The target is a DUF7674 domain-containing protein.

Target sequence: MNQYEVADEIATALPEVKAEVSKIIYLKNPFALIRVVTRHTQKMVEQHNELRIDQCLKLIDRIYAKGDLLVRNAIENIFIFSLDHIVASCNSRDKDRLLAKIPLKLHTAYVNQVYRSGI

Starting minibinder sequence: PSDKEMYEIVLKEMKKEIKKDPKNAKKIFYEAYMKLSNFFPEGDEEGEQLLYELFLNYLELTS

Predicted structure:
């Protein structure tokens, strides 16, 4: 999956960020594409928008599964660390709901980063 | 300082810290990333490219 396919996946799943994604494609910056999804996921968690949180997590899982090394590393280093901080700010009930939504491959990456980083 | 000047300061510090403590490279990168991300204005195209350069430097250091 190249950056153009990543951008299309993002714009299809999250039409509200399509204009932002289109600008980033011009920059040839796949790292910035992952930043868009990260910020949007954080926003949806802050708004308690369970449906959109699920859609964001499923989107990231698809990109992670099919992405090249650069894209997968961007997810592991930016999205997963941001998710860790988001989860830490939730009450125990909201935390359990969010963690239950994490797809298996991302959950493994999350657990490895949380327990190894000591953050 | 300009976006480029701040980037060079943070990049130098990140490289130094990773060399001293390579087992915590991911945490060190994320801290550097957050410093620059918070410094750069929203929608700053130069800022987005500098964050990407920081990430590529991190990957090279840890490969």
């Amino acid at each position: 999956m190249n950056q153009y396919e990543v951008a299309d996946e993002i714009a299809t799943a999250l039409p509200e960020v399509k204009a932002e994604v289109s600008k980033i494609i011009y920059l040839k910056n796949p790292f910035a594409l992952i930043r868009v999804v990260t910020r949007h996921t954080q926003k949806m968690v802050e708004q308690h928008n369970e449906l959109r949180i699920d859609q964001c997590l499923k989107l990231i899982d698809r990109i992670y599964a099919k992405g090249d090394l650069l894209v997968r590393n961007a997810i592991e280093n930016i999205f997963i660390f941001s998710l860790d901080h988001i989860v830490a700010s939730c009450n125990s009930r909201d935390k359990d709901r969010l963690l239950a939504k994490i797809p298996l491959k991302l959950h493994t990456a999350y657990v490895n980063q949380v327990y190894r980083s000591g953050i | 300082p300009s976006d480029k000047e701040m980037y060079e300061i943070v990049l130098k510090e990140m490289k130094k810290e990773i060399k001293k403590d390579p087992k915590n490279a991911k945490k060190i990168f994320y801290e550097a990333y957050m410093k620059l991300s918070n410094f750069f204005p929203e929608g700053d195209e130069e800022g987005e490219q500098l964050l990407y350069e920081l990430f590529l430097n991190y990957l090279e250091l840890t490969s």

All structures and effects on binding described here are computational predictions, and none comes from an experiment.

The first mutant changes the starting binder by Ser37Ala and is predicted to destabilize the complex greatly. Ser37, in binder helix 2, hydrogen-bonds to target Arg35, whereas alanine only grazes that residue. Removing the hydroxyl probably costs the arginine a useful polar partner. The starting sequence remains the working design.

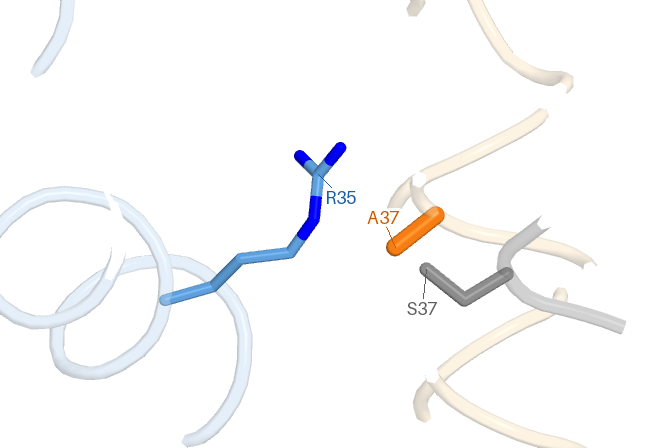
Ser37Ala beside target Arg35, with the old side chain in gray, the new one in orange and the target residue in blue. The close-ups each come from a single predicted structure, whose polar contacts are dashed; the text follows the consensus of the predictions, so the two can differ.

Glu48Leu, in binder helix 3, ranks far lower than the working design. Glu48 forms a salt bridge with target Arg35 and a backbone hydrogen bond with target Asn29, but leucine finds no lasting partner. The binder also shifts, and its Phe29 leaves target Ile78. A hydrocarbon side chain seems a poor substitute for a carboxylate beside arginine.

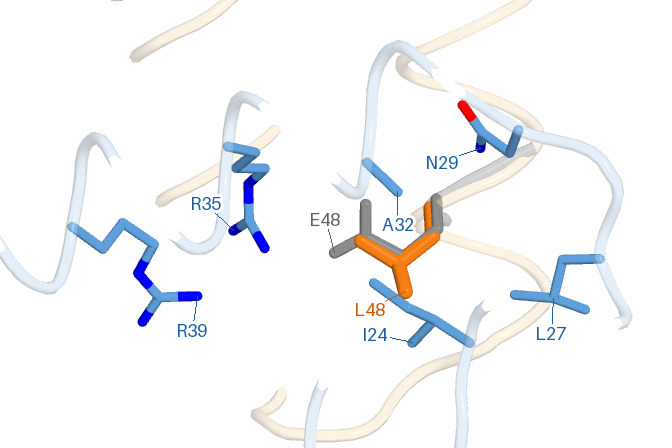
Glu48Leu with nearby target residues, including Asn29, Ala32, Arg35 and Arg39.

Ser37Asp comes out ahead in the prediction. The hydrogen bond from binder position 37 to target Arg35 becomes a salt bridge, while binder Leu51 stops packing against that arginine. The added charge attraction appears to outweigh the lost packing, consistent with the order aspartate, serine, alanine at this site. This mutant becomes the working design.

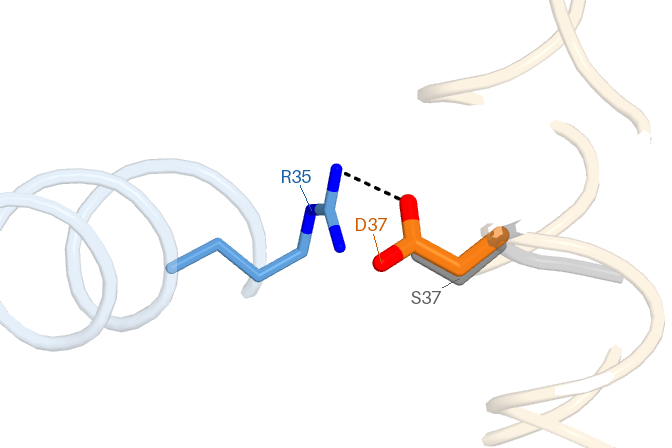
Ser37Asp beside target Arg35.

Phe29Pro in binder helix 2 and Leu51Ile in helix 3 are together predicted to stabilize the complex. Proline gives up the phenylalanine's packing against target Asn77 and Ile78, while Ile51 rests on target Arg35, which leucine only brushed. Binder Tyr30 loses contact with target Ser82 through its hydrogen bond and no longer packs against His85, and binder Tyr33 leaves target Phe31.

In exchange, a binder loop gains backbone hydrogen bonds to the target's C-terminal tail: Pro22 pairs with target Ile119, and Lys23 with target Ser117 and Gly118. Proline often distorts helices and may help reposition this loop, but neither change is tested alone, so neither can be credited. Both join Asp37 in the working design.

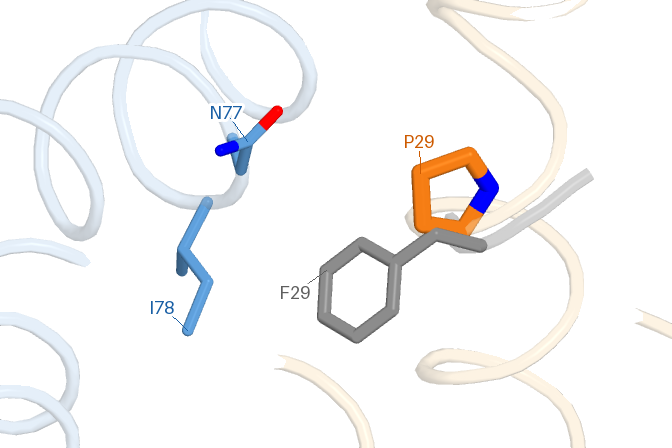
Phe29Pro with target Asn77 and Ile78.

Phe55Val, in binder helix 3, is predicted to be very harmful. The phenylalanine ring spans target Phe31, Asn77 and Ile78, whereas valine reaches only Phe31. The bonds from binder Pro22 and Lys23 to the target's tail also disappear. Valine is probably too short for this site, and new packing by binder Tyr30 and Glu48 does not compensate.

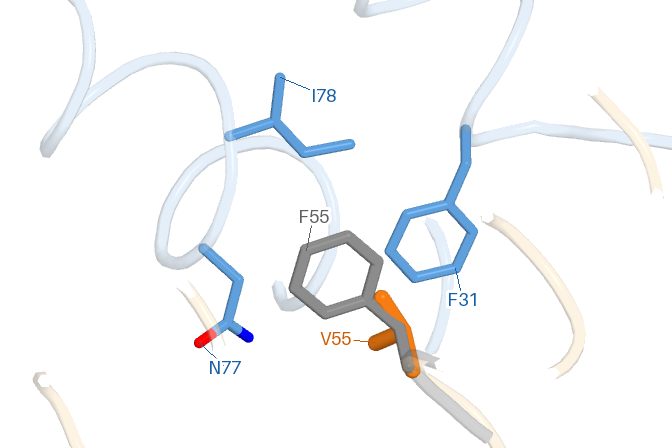
Phe55Val with target Phe31, Asn77 and Ile78.

Tyr52Phe, also in helix 3, ranks about level with the working design. Either ring lies against target Asn29, Pro30 and Phe31, and phenylalanine additionally meets target Leu70. This suggests that the ring does the work and the hydroxyl is dispensable. The working design keeps Tyr52.

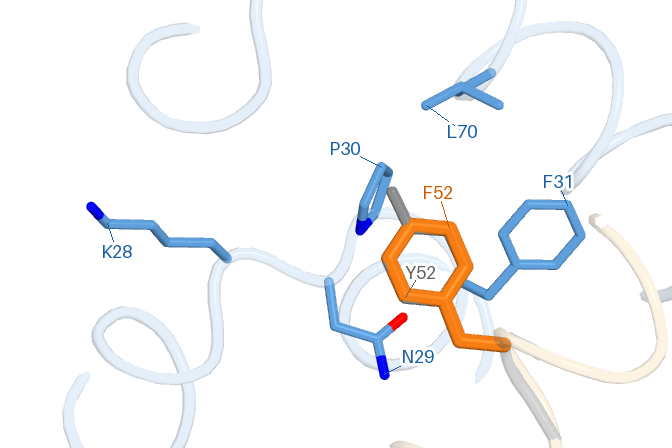
Tyr52Phe with target Lys28, Asn29, Pro30, Phe31 and Leu70.

With Phe55His, the binder comes out behind in the prediction. Histidine still touches target Phe31, Asn77 and Ile78, but binder Pro22 and Lys23 lose their bonds to the target's tail. A flat ring may preserve more of the fit than valine does, while its polarity suits the hydrophobic neighbors less well than phenylalanine.

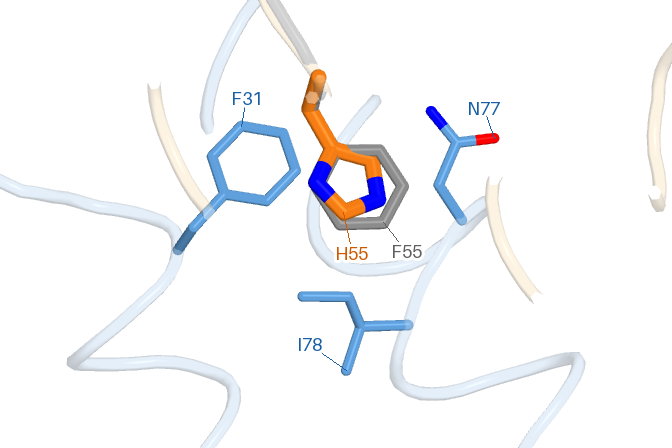
Phe55His with target Phe31, Asn77 and Ile78.

Pro22Ile, in the binder loop before helix 2, ranks far lower. Pro22 shares a backbone hydrogen bond with target Ile119, and the mutant cannot be placed reliably on the target. Isoleucine could in principle make the same bond, so the loss may reflect proline's role in restricting the loop's shape.

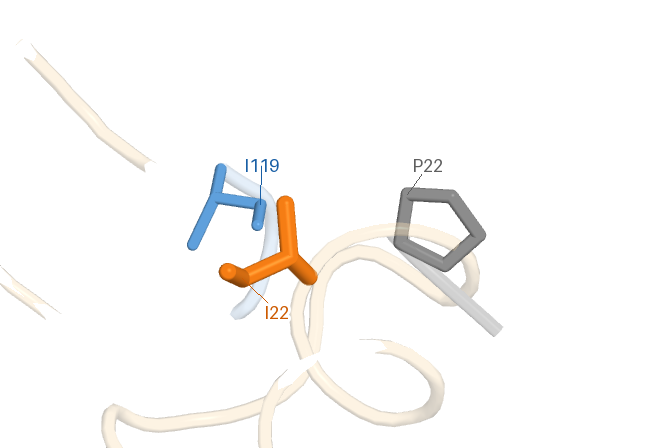
Pro22Ile near target Ile119, with the mutant superimposed on the working design's pose.

Phe55Thr is predicted to destabilize the complex severely. No dependable binding arrangement emerges, so the new contacts are unknown. Threonine is short and branched like valine, and polar as well, which makes it unlikely to replace a ring covering target Phe31, Asn77 and Ile78.

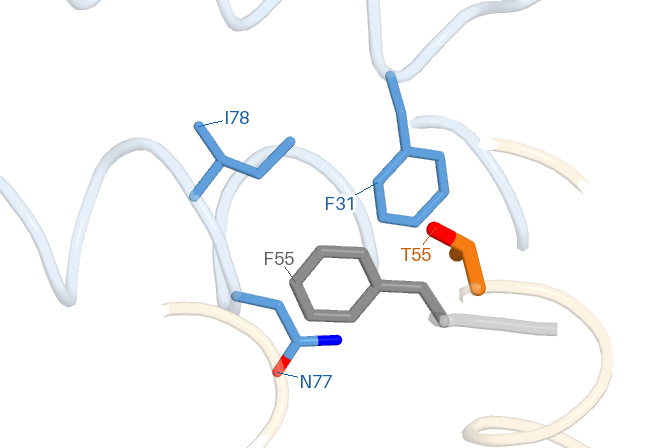
Phe55Thr with target Phe31, Asn77 and Ile78.

A mutant combining Lys26Phe in helix 2 with Leu50Phe in helix 3 ranks lower. Binder Lys26 hydrogen-bonds to the backbones of target Asn112 and Arg116, lies along Gln113, Arg116 and Ser117, and pairs its own backbone with that of Ser117. Phenylalanine retains only packing against Arg116 and Ser117, and binder Pro22 and Lys23 lose their bonds to the tail. Binder position 50 has no persistent target contact with either side chain, so the contacts point toward position 26.

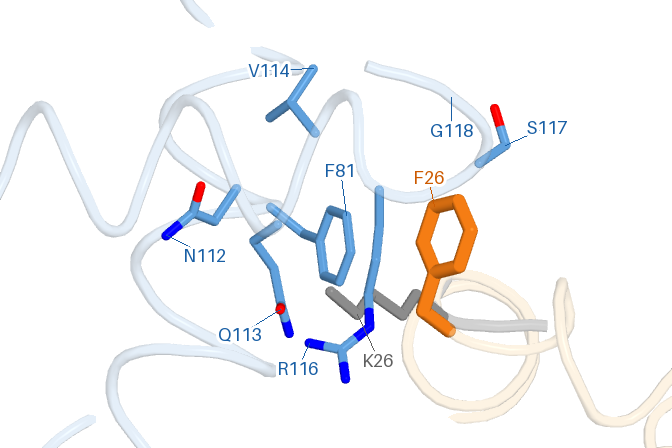
Lys26Phe with target residues including Asn112, Gln113, Arg116 and Ser117.

Lys26Phe alone is predicted to be harmful, showing that this change is enough to cause a loss. The ring contacts only target Arg116. Binder Tyr30 regains its hydrogen bond to target Ser82, but binder Pro22, Lys23 and Asn24 lose bonds to target Ile119, Gly118 and Ser117, respectively. The exposed target backbone probably favors a flexible hydrogen-bond donor at position 26.

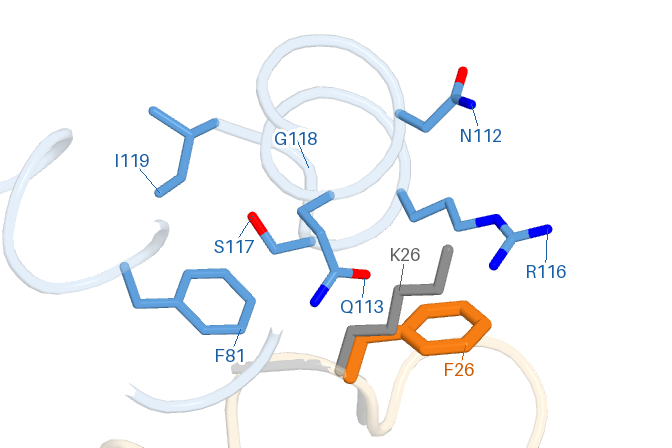
Lys26Phe with target residues including Asn112, Arg116, Ser117, Gly118 and Ile119.

Ala25Phe with Lys27Val, both early in binder helix 2, comes out far behind in the prediction. Ala25 pairs its backbone with target Ser117 and sits against target Ile119, and phenylalanine keeps neither contact. Val27 still touches target Phe81 and adds Gln113, but lacks the lysine's salt bridge to target Asp84. Bonds between the binder loop and the target's tail are also lost. Crowding at position 25, the missing charge at 27, or both could be responsible.

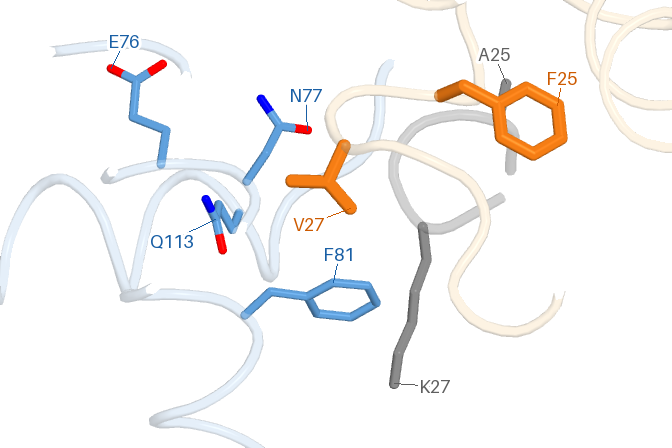
Lys27Val and Ala25Phe with target Glu76, Asn77, Phe81 and Gln113, with the earlier binder superimposed on the new pose.

Lys26Arg together with Glu45Asp in helix 3 is predicted to be harmless, with no clear gain. Arg26 hydrogen-bonds to target Asn77 and Gln113 and lies against Phe81, Gln113 and Ser117. Asp45, like glutamate, hydrogen-bonds to target Tyr26 and contacts Tyr26 and Leu27. Binder Pro22 and Lys23 lose their tail bonds, but the arginine's new partners and added contacts from binder Tyr30 and Glu48 may offset this. Neither change is carried forward.

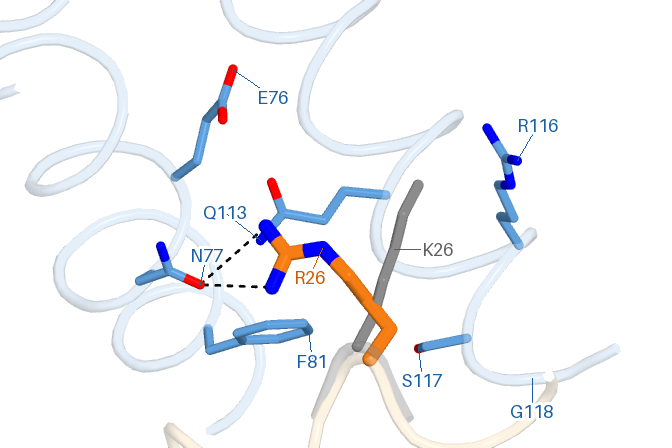
Lys26Arg with target residues including Asn77, Phe81, Gln113 and Ser117.

Phe55Gln ranks far lower than the working design. Glutamine keeps contact with target Phe31 and hydrogen-bonds to Asn77, but no longer packs against Ile78, and the tail bonds of binder Pro22 and Lys23 are lost. A new polar bond apparently cannot replace the broad nonpolar face of the ring.

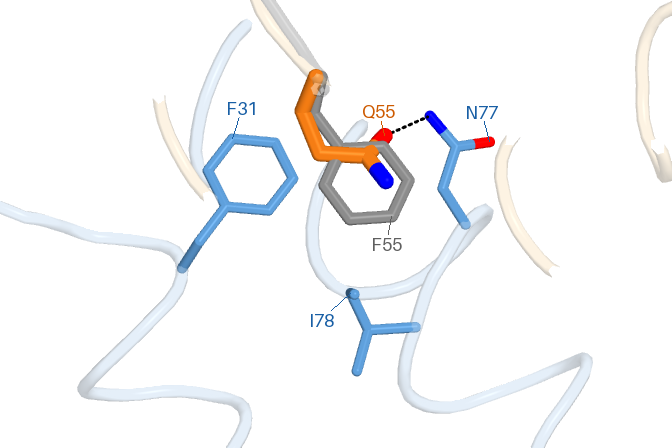
Phe55Gln with target Phe31, Asn77 and Ile78.

Tyr33Arg, in binder helix 2, is predicted to destabilize the complex greatly. Tyr33 hydrogen-bonds to target Arg35 and rests against both Arg35 and Ile78. The mutant's position on the target is uncertain, but a positive charge beside Arg35 would plausibly add repulsion to the loss of aromatic packing.

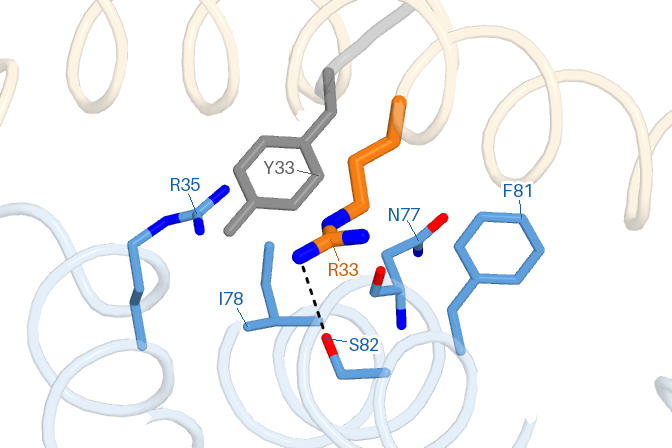
Tyr33Arg with target Arg35, Asn77, Ile78, Phe81 and Ser82.

Tyr33Gly falls far behind in the prediction. Glycine loses the contacts with target Arg35 and Ile78 and only skims target Phe81, while the binder docks differently. Since no charge is introduced, losing the tyrosine appears costly in itself, although glycine may also loosen the helix.

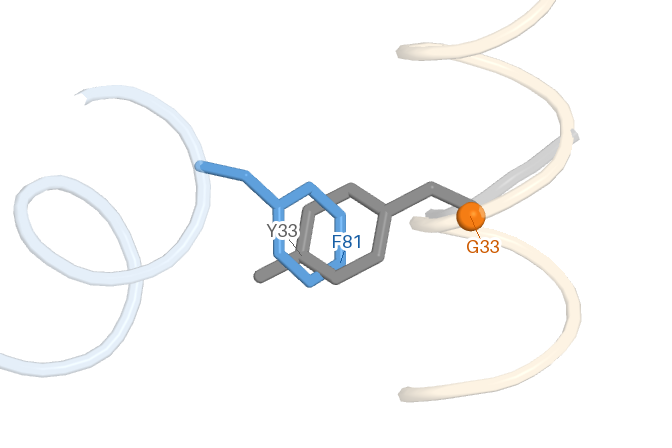
Tyr33Gly near target Phe81, with the earlier binder superimposed on the new pose.

The helix 3 pair Glu45Gln and Glu48Lys is predicted to be very harmful. In the working design, Glu45 engages target Tyr26 and Leu27, while Glu48 contacts target Asn29 and Ala32 and forms a salt bridge with Arg35. The mutant yields no trustworthy placement. Charge reversal beside Arg35 is a likely cause, in line with Glu48Leu, but the effect of Glu45Gln cannot be separated.

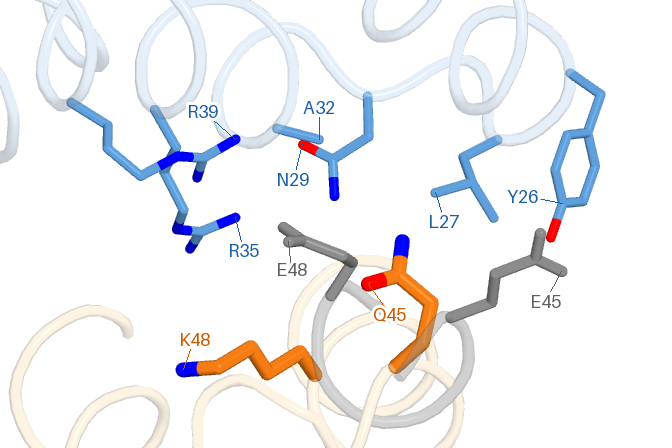
Glu48Lys and Glu45Gln with target Tyr26, Leu27, Asn29, Ala32, Arg35 and Arg39.

Tyr30Arg in helix 2, combined with Tyr52Phe, ranks far lower. Binder Tyr30 lies against target Phe81 and Ser82, whereas arginine meets Phe81 and Gln113. The binder shifts, bringing its Tyr33 and Met34 onto Phe81 and losing the tail bonds of Pro22 and Lys23. Phe52 makes the same contacts as in the harmless single mutant, so Tyr30Arg is the likely cause.

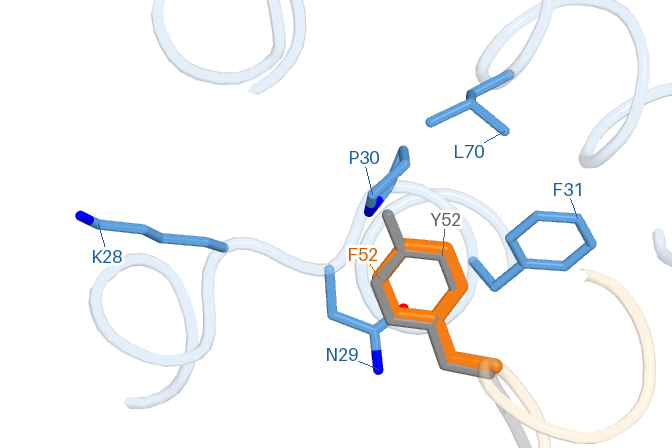
Tyr52Phe with target Lys28, Asn29, Pro30, Phe31 and Leu70.

The best design overall carries Phe29Pro, Ser37Asp and Leu51Ile. It ranks far higher than the starting binder, and its interface is predicted with confidence.

Final sequence: PSDKEMYEIVLKEMKKEIKKDPKNAKKIPYEAYMKLDNFFPEGDEEGEQLIYELFLNYLELTS

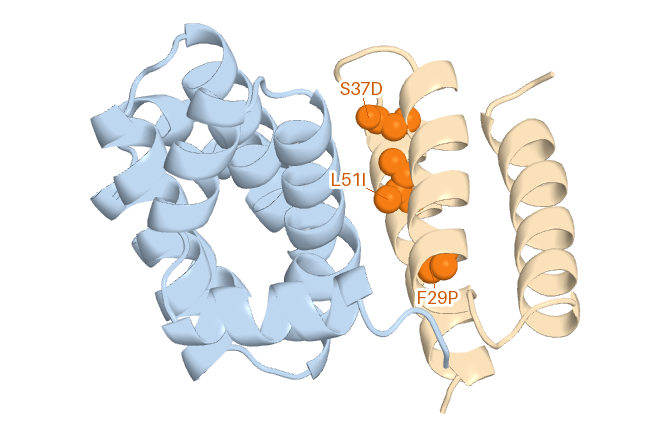
The whole final complex, with the target in pale blue, the binder in pale orange and the side chains changed from the start as orange spheres.

The predictions favor a binder that surrounds target Arg35 with carboxylates at positions 37 and 48 and a tyrosine at 33 that both packs and hydrogen-bonds. Ile51 adds packing there, although its benefit is seen only together with Pro29. Aromatic rings are favored on the neighboring surfaces: phenylalanine at 55 against target Phe31, Asn77 and Ile78, tyrosine or phenylalanine at 52 against target Pro30 and Phe31, and probably tyrosine at 30 against target Phe81 and Ser82. Near the target's tail, the predictions favor proline at 22 and a long hydrogen-bond donor at 26, with lysine and arginine both appearing suitable. They also favor keeping the pair of Ala25 and Lys27, the latter facing target Asp84, while either acidic residue seems acceptable at 45. The changes to avoid are nonpolar residues at 37 or 48, positive charge beside target Arg35, glycine at 33, short or polar side chains at 55, isoleucine at 22 and phenylalanine at 26.